Side-chain substitutions in a nanobody directed at a GST N-terminal domain-containing protein

The target is a GST N-terminal domain-containing protein from Actinomycetota, represented by this sequence: MLELFQTEWCPGSRRIRQRLTELGLDYLNHQVPVEREQRTLLFGLTGSDTVPTLLLEDGSALVGEEEILAYLERHYDESEQADAHRAKAAKARRRYLEEECGCSPLLTH

The starting nanobody, numbered sequentially rather than by an antibody scheme, is: QLQLVESGGGLVQAGGSMRLSCAASRNTIDSYVGWHRQAPGKQRELVAKIFGVGTNYADSVKGRFTISRDNTKNTVYLQMNSLKVEDTAVYYCAAVHLEELEVYWGQGTQVTVSS

This is the structural model for those sequences.
Amino acid sequence: MLELFQTEWCPGSRRIRQRLTELGLDYLNHQVPVEREQRTLLFGLTGSDTVPTLLLEDGSALVGEEEILAYLERHYDESEQADAHRAKAAKARRRYLEEECGCSPLLTH
Amino acid sequence: QLQLVESGGGLVQAGGSMRLSCAASRNTIDSYVGWHRQAPGKQRELVAKIFGVGTNYADSVKGRFTISRDNTKNTVYLQMNSLKVEDTAVYYCAAVHLEELEVYWGQGTQVTVSS
Repeated sequence: MLELFQTEWCPGSRRIRQRLTELGLDYLNHQVPVEREQRTLLFGLTGSDTVPTLLLEDGSALVGEEEILAYLERHYDESEQADAHRAKAAKARRRYLEEECGCSPLLTH
Repeated sequence: QLQLVESGGGLVQAGGSMRLSCAASRNTIDSYVGWHRQAPGKQRELVAKIFGVGTNYADSVKGRFTISRDNTKNTVYLQMNSLKVEDTAVYYCAAVHLEELEVYWGQGTQVTVSS
């Protein structure tokens, strides 16, 4: 089982969560403290307080968004649902900018 | 609850070998056990890690260091060969039990590699 150390507000963590979904990969989600100095489990496990961090089934860890994405691109193919997930994200973004928030994309810069 | 005691450090000449031991007060079968090191003025870094039968190494030590476990002695070893001056550091053993969200550290053992 892949295990992802991440936070909800981290853009890199969000990109990795989205990519794992596009690849159809199940993973265990580990919420880490917002405060880096409190990430004692992650530091004990990897020697780093960086998120996102992906723990592989062999116990090795990939630290940081770039290393994780490079690994995923080499080792996995997109799921049949990847296009559907991208389409849902595009639809949600369009509704947020145009309808739900009352914002025009041309006005937000 | 878990106590870790490192031993085996000391002074060694470059090119030499040394074996560190991490004795645990209870078995560590379900734990990630790793060796970290901290050189003067540097941040602590993971050197080697063992979980189940899997092992992982920092690039700087691959091919020179070997981590192993003796479950009958509750001990994890770090065999260090072809030692270099840059391997000089305090070496710490850490055990991480993810399901219980617990991490334990030893007190450290000094390794000094002389040229």

Every structure and outcome described here is a prediction, and none rests on a binding measurement.

The first variant carries N56Y in CDR2, where the binder's Asn56 rests against target Ser60. In the prediction it comes out level with the starting design, which remains the incumbent. The tyrosine keeps no stable contact with the target, so the packing against Ser60 seems to contribute little.

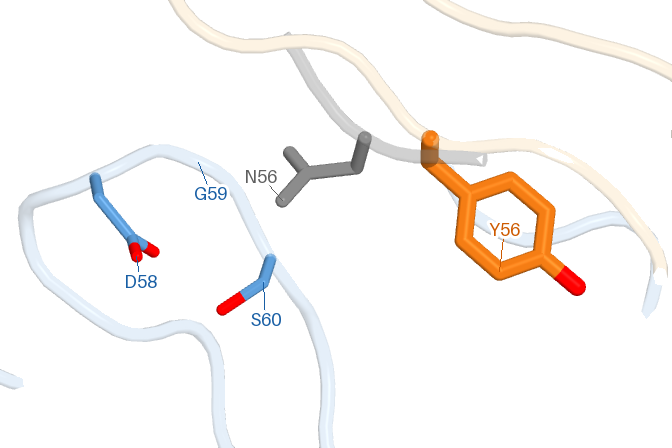
Mutation N56Y, with the old side chain in gray, the new one in orange, and target Asp58, Gly59 and Ser60 in blue. Here and below, any dashes link polar atoms that lie close in one sampled model; a bond that most other predictions lack is treated as absent in the text.

V96L lengthens a CDR3 valine that sits against Leu41, Gly44 and Leu45 of a target helix. This variant falls far behind, and its complex cannot be modelled reliably. A plausible reading is that valine already fills the space over the helix, leaving no room for another carbon.

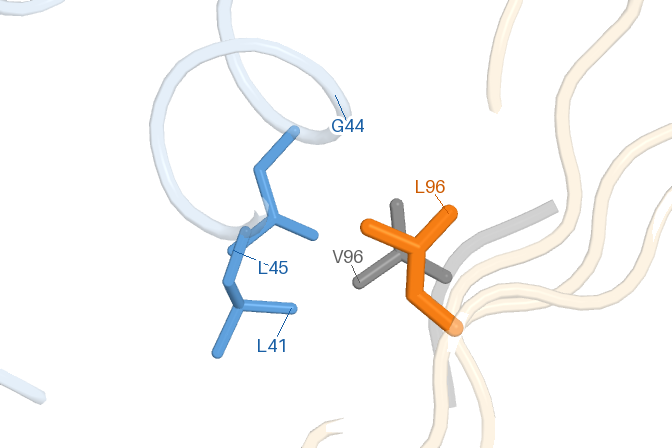
V96L beside target Leu41, Gly44 and Leu45.

Nearby in CDR3, A94L replaces an alanine that only grazes target Gly44. The prediction puts it behind the incumbent. With no dependable binding geometry to inspect, one can only suggest that a larger, wholly nonpolar group fits poorly against the exposed backbone of this glycine.

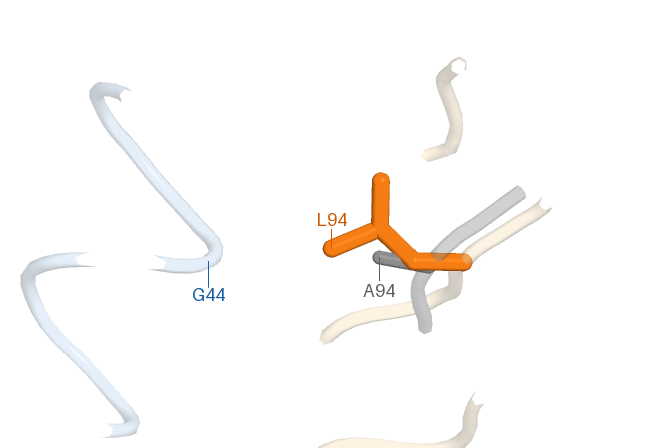
A94L beside target Gly44.

V103F puts an aromatic ring in place of the CDR3 valine that contacts target Thr40. It comes out far behind. The binder's placement becomes uncertain, perhaps because the ring is hard to accommodate against the helix.

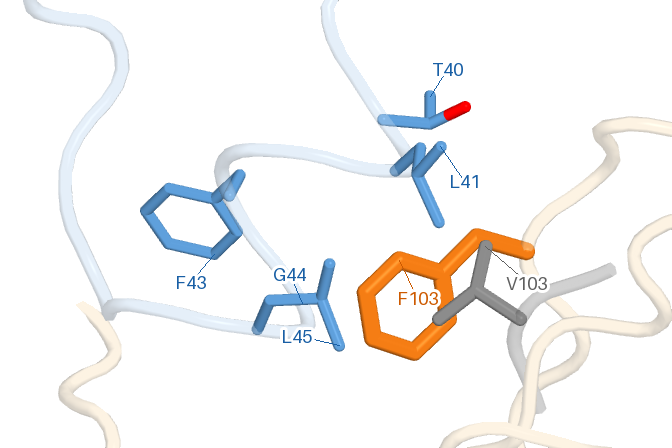
V103F with target Thr40, Leu41, Phe43, Gly44 and Leu45.

The binder's Lys49, in CDR2, hydrogen-bonds to the backbone of target Leu45 and Gly59, and K49V exchanges it for a short hydrophobic residue. The variant trails the incumbent. Valine merely brushes Leu45, and its side chain cannot donate hydrogen bonds, which probably accounts for the loss.

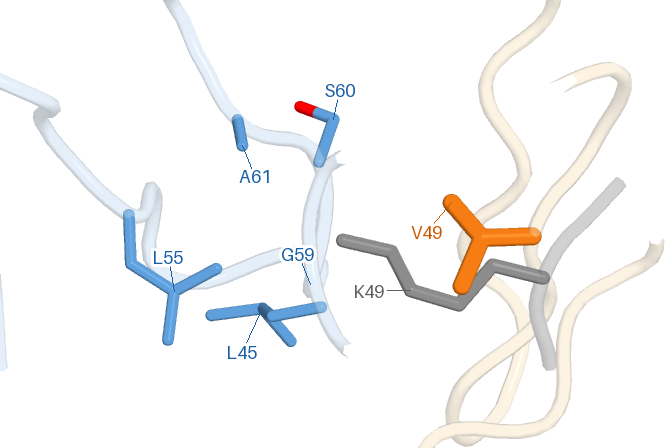
K49V among target Leu45, Leu55, Gly59, Ser60 and Ala61.

G54N adds a side chain to a CDR2 glycine that scarcely reaches Asp58, in a target loop. This variant comes out ahead in the prediction and becomes the incumbent. Asn54 lies against Asp58, and the benefit may come from covering target surface that glycine leaves open.

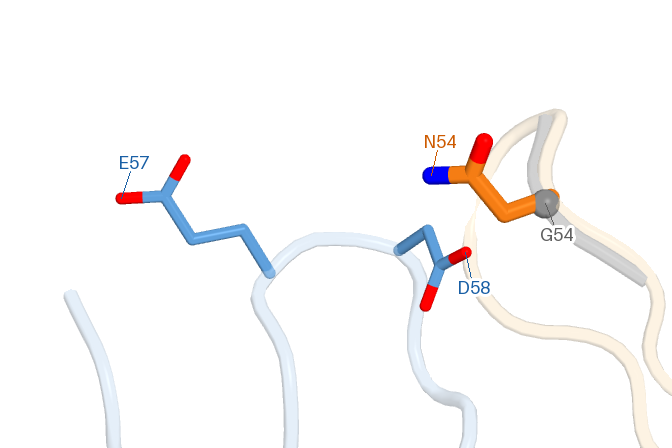
G54N beside target Glu57 and Asp58.

With G54N carried forward, the binder's Val103 touches target Thr40 and Leu41, and V103P converts it to proline. The result falls behind. Proline keeps both contacts and adds Gly44, while binder Glu102 gains a hydrogen bond to Thr40, but binder Leu98 comes away from target Phe5 and Leu41. The constrained proline backbone may reshape CDR3 at the expense of that hydrophobic packing.

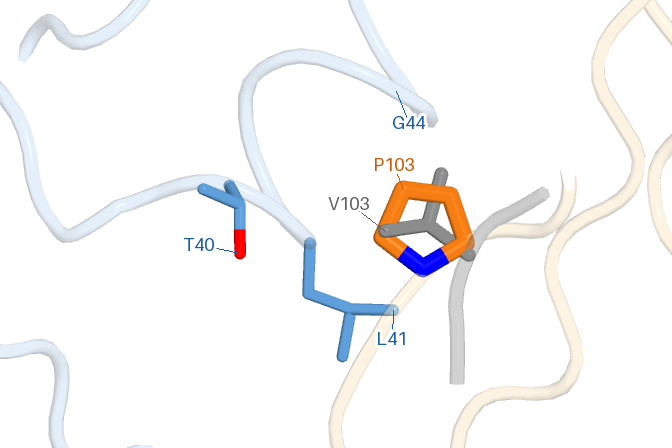
V103P with target Thr40, Leu41 and Gly44.

V103F is next tried alongside Asn54, replacing the same valine against target Thr40 and Leu41. It lands far behind the incumbent. Although the ring reaches both residues and Gly44, binder Trp105 loses its contact with Gly44, and binder Asn56 its hydrogen bond to the backbone of target Ser60. The added bulk may shift the nanobody enough to loosen distant contacts.

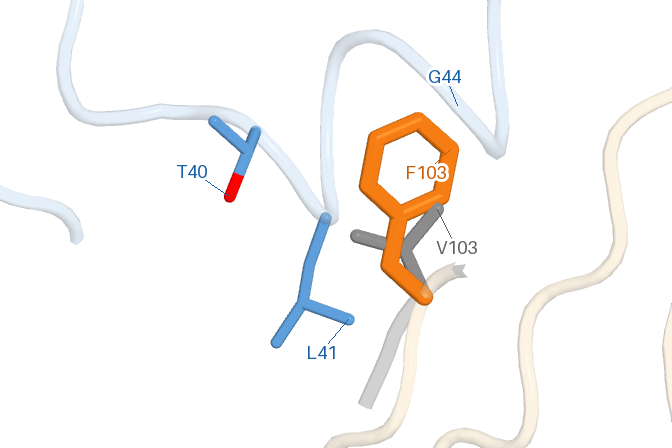
V103F in the Asn54 background, with target Thr40, Leu41 and Gly44.

In CDR1, Y32I substitutes isoleucine for a tyrosine lying on target Leu45 and Leu55. The prediction places the variant behind. Isoleucine still touches both leucines, and binder Phe51 and Leu98 gain contacts with target Gly59 and Leu55, respectively. However, Leu98 leaves target Phe5, and the bond from binder Asn56 to target Ser60 disappears. The flat ring may seat the binder better than a branched aliphatic group does.

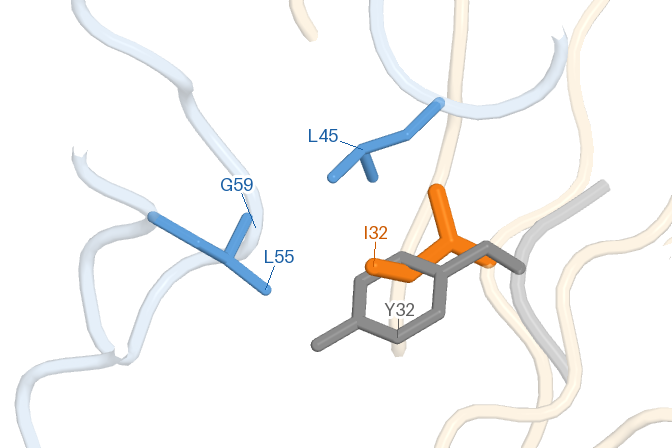
Y32I beside target Leu45, Leu55 and Gly59.

L98T introduces a smaller, polar residue where the CDR3 leucine meets target Phe5 and Leu41. This variant comes out far behind, with no trustworthy model of the complex. Threonine probably lacks the reach and nonpolar surface to cover those hydrophobic side chains.

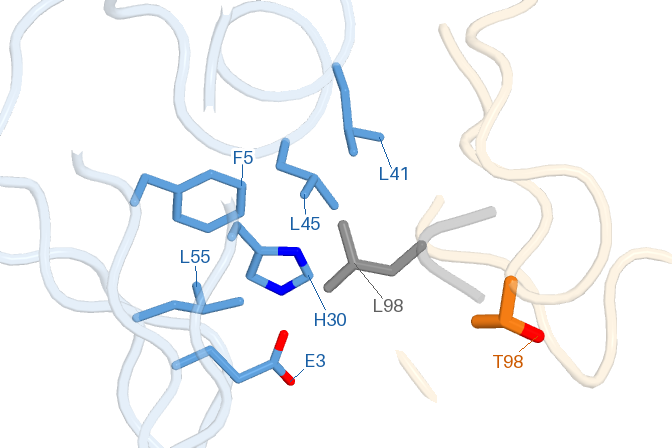
L98T with nearby target residues, including Phe5, Leu41, Leu45 and Leu55.

F51H alters a CDR2 phenylalanine that has no persistent contact with the target. The variant moves ahead and takes over as the incumbent, now carrying F51H and G54N. Histidine makes no lasting contact either, so the interface does not explain the gain. A more polar ring may simply suit this part of the nanobody.

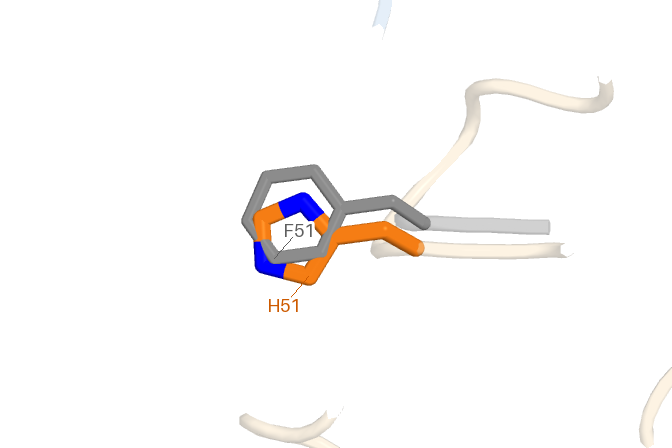
F51H, with no target residue near enough to draw.

A94N gives an amide to the CDR3 position where alanine lightly touches target Gly44. The prediction is essentially unchanged, and Ala94 is kept. Asparagine forms a hydrogen bond to the Gly44 backbone, which may offset its added size in a way that leucine cannot.

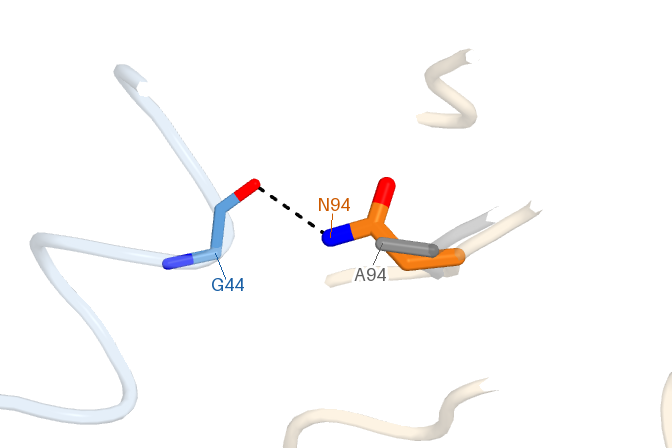
A94N beside target Gly44.

K49D reverses the charge of the binder lysine that bonds to the backbone of target Leu45 and Gly59. It drops far behind, and no convincing bound arrangement emerges. Aspartate is short and cannot donate hydrogen bonds to backbone carbonyls, and its charge may also be unwelcome near the target's Glu57 and Asp58.

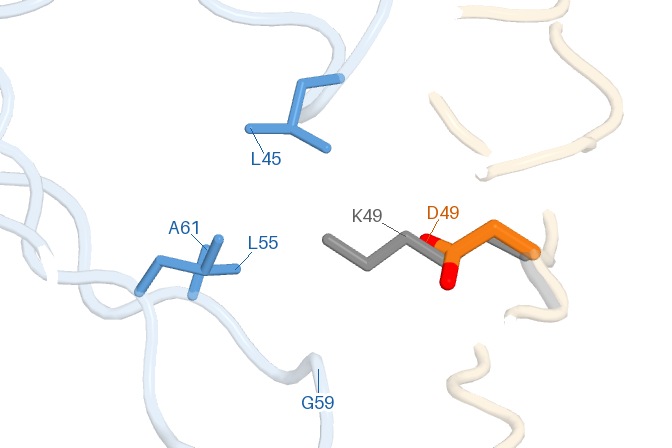
K49D laid onto the earlier design's pose, with target Leu45, Leu55, Gly59 and Ala61.

S31Y enlarges a CDR1 serine that does not consistently touch the target. This variant comes out ahead, and the mutation joins F51H and G54N in the incumbent. Tyr31 likewise has no stable partner on the target, leaving the cause unclear, although an influence on loop conformation is conceivable.

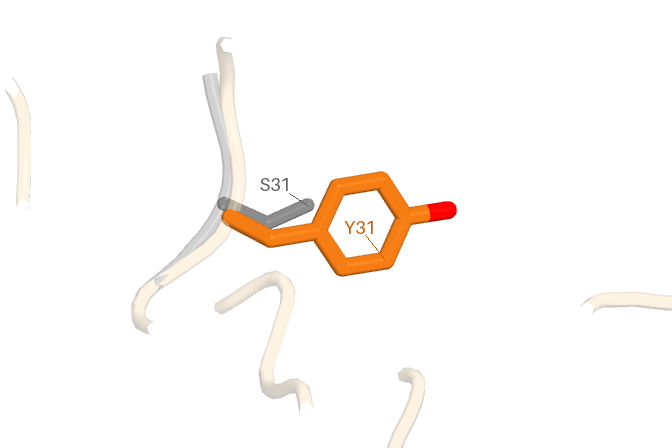
S31Y, with no target residue within drawing range.

N54Y exchanges the CDR2 asparagine resting on target Asp58 for tyrosine. The two designs come out about even, so Asn54 stays. Tyrosine also lies against Asp58, and binder Leu98 picks up target Leu45. Having a side chain against Asp58 appears to matter more than whether it is an amide or a phenol.

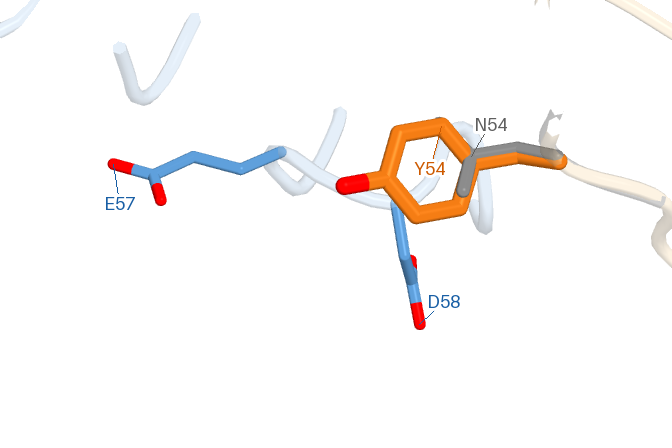
N54Y beside target Glu57 and Asp58.

K49Y replaces the binder lysine, which in this incumbent hydrogen-bonds to the backbone of target Gly59. The prediction leaves the variant far behind. Yet tyrosine bonds to the backbone of Gly59 and Ser60 and presses against Gly59, while binder Tyr32 gains target Leu55 and binder Asn56 loses Gly59. These contacts hardly explain so large a deficit. Together with the valine and aspartate variants, it suggests a need for lysine's flexible reach or positive charge.

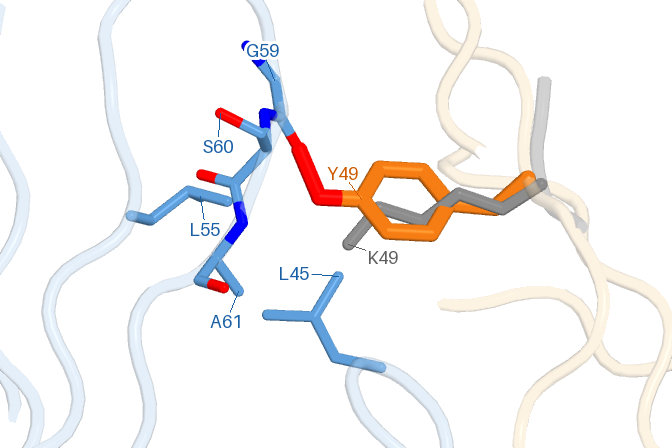
K49Y among target Leu45, Leu55, Gly59, Ser60 and Ala61.

N56Q extends the CDR2 asparagine that now bonds to the backbone of target Asp58 and lies along Gly59 and Ser60. It comes out neither ahead nor behind, and Asn56 is retained. Glutamine reproduces these interactions, and binder Leu98 adds a contact with target Leu45. The position evidently has room for a longer amide.

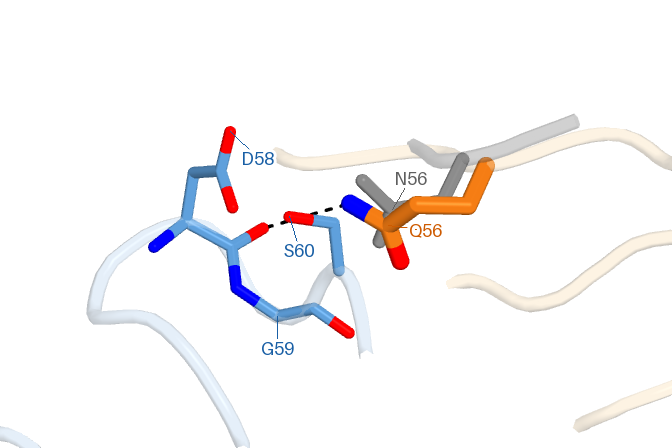
N56Q with target Asp58, Gly59 and Ser60.

The best design of the series combines S31Y, F51H and G54N, and stands far ahead of the start, with a confidently predicted interface. Its sequence is: QLQLVESGGGLVQAGGSMRLSCAASRNTIDYYVGWHRQAPGKQRELVAKIHGVNTNYADSVKGRFTISRDNTKNTVYLQMNSLKVEDTAVYYCAAVHLEELEVYWGQGTQVTVSS

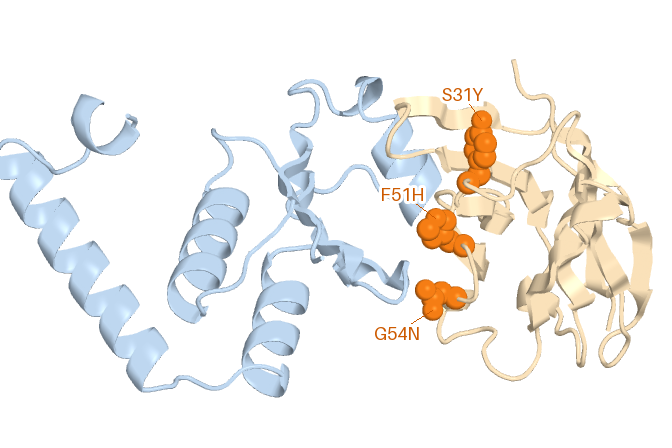
The whole final complex, with the target in pale blue, the binder in pale orange, and side chains that differ from the start as orange spheres.

The predictions favor a binder that covers the target helix from Thr40 to Thr46 with closely fitting, mostly nonpolar side chains. In the binder, this means compact valines at 96 and 103, a leucine at 98 reaching target Phe5 and Leu41, and a tyrosine at 32 over target Leu45. Framework residues His36, Arg44, Leu46 and Trp105 complete the coverage at target Phe43, Gly44 and Thr46, though no variant tests them.

Along the target's Asp58 to Ser60, the predictions favor binder Lys49 as a hydrogen-bond donor to the backbone, and asparagine or tyrosine over glycine at 54. Position 56 is tolerant, while Tyr31 and His51 are preferred without any steady target contact. The substitutions to avoid are leucine at 94 or 96, phenylalanine or proline at 103, threonine at 98, isoleucine at 32, and valine, aspartate or tyrosine at 49, even where the new side chain makes additional contacts of its own.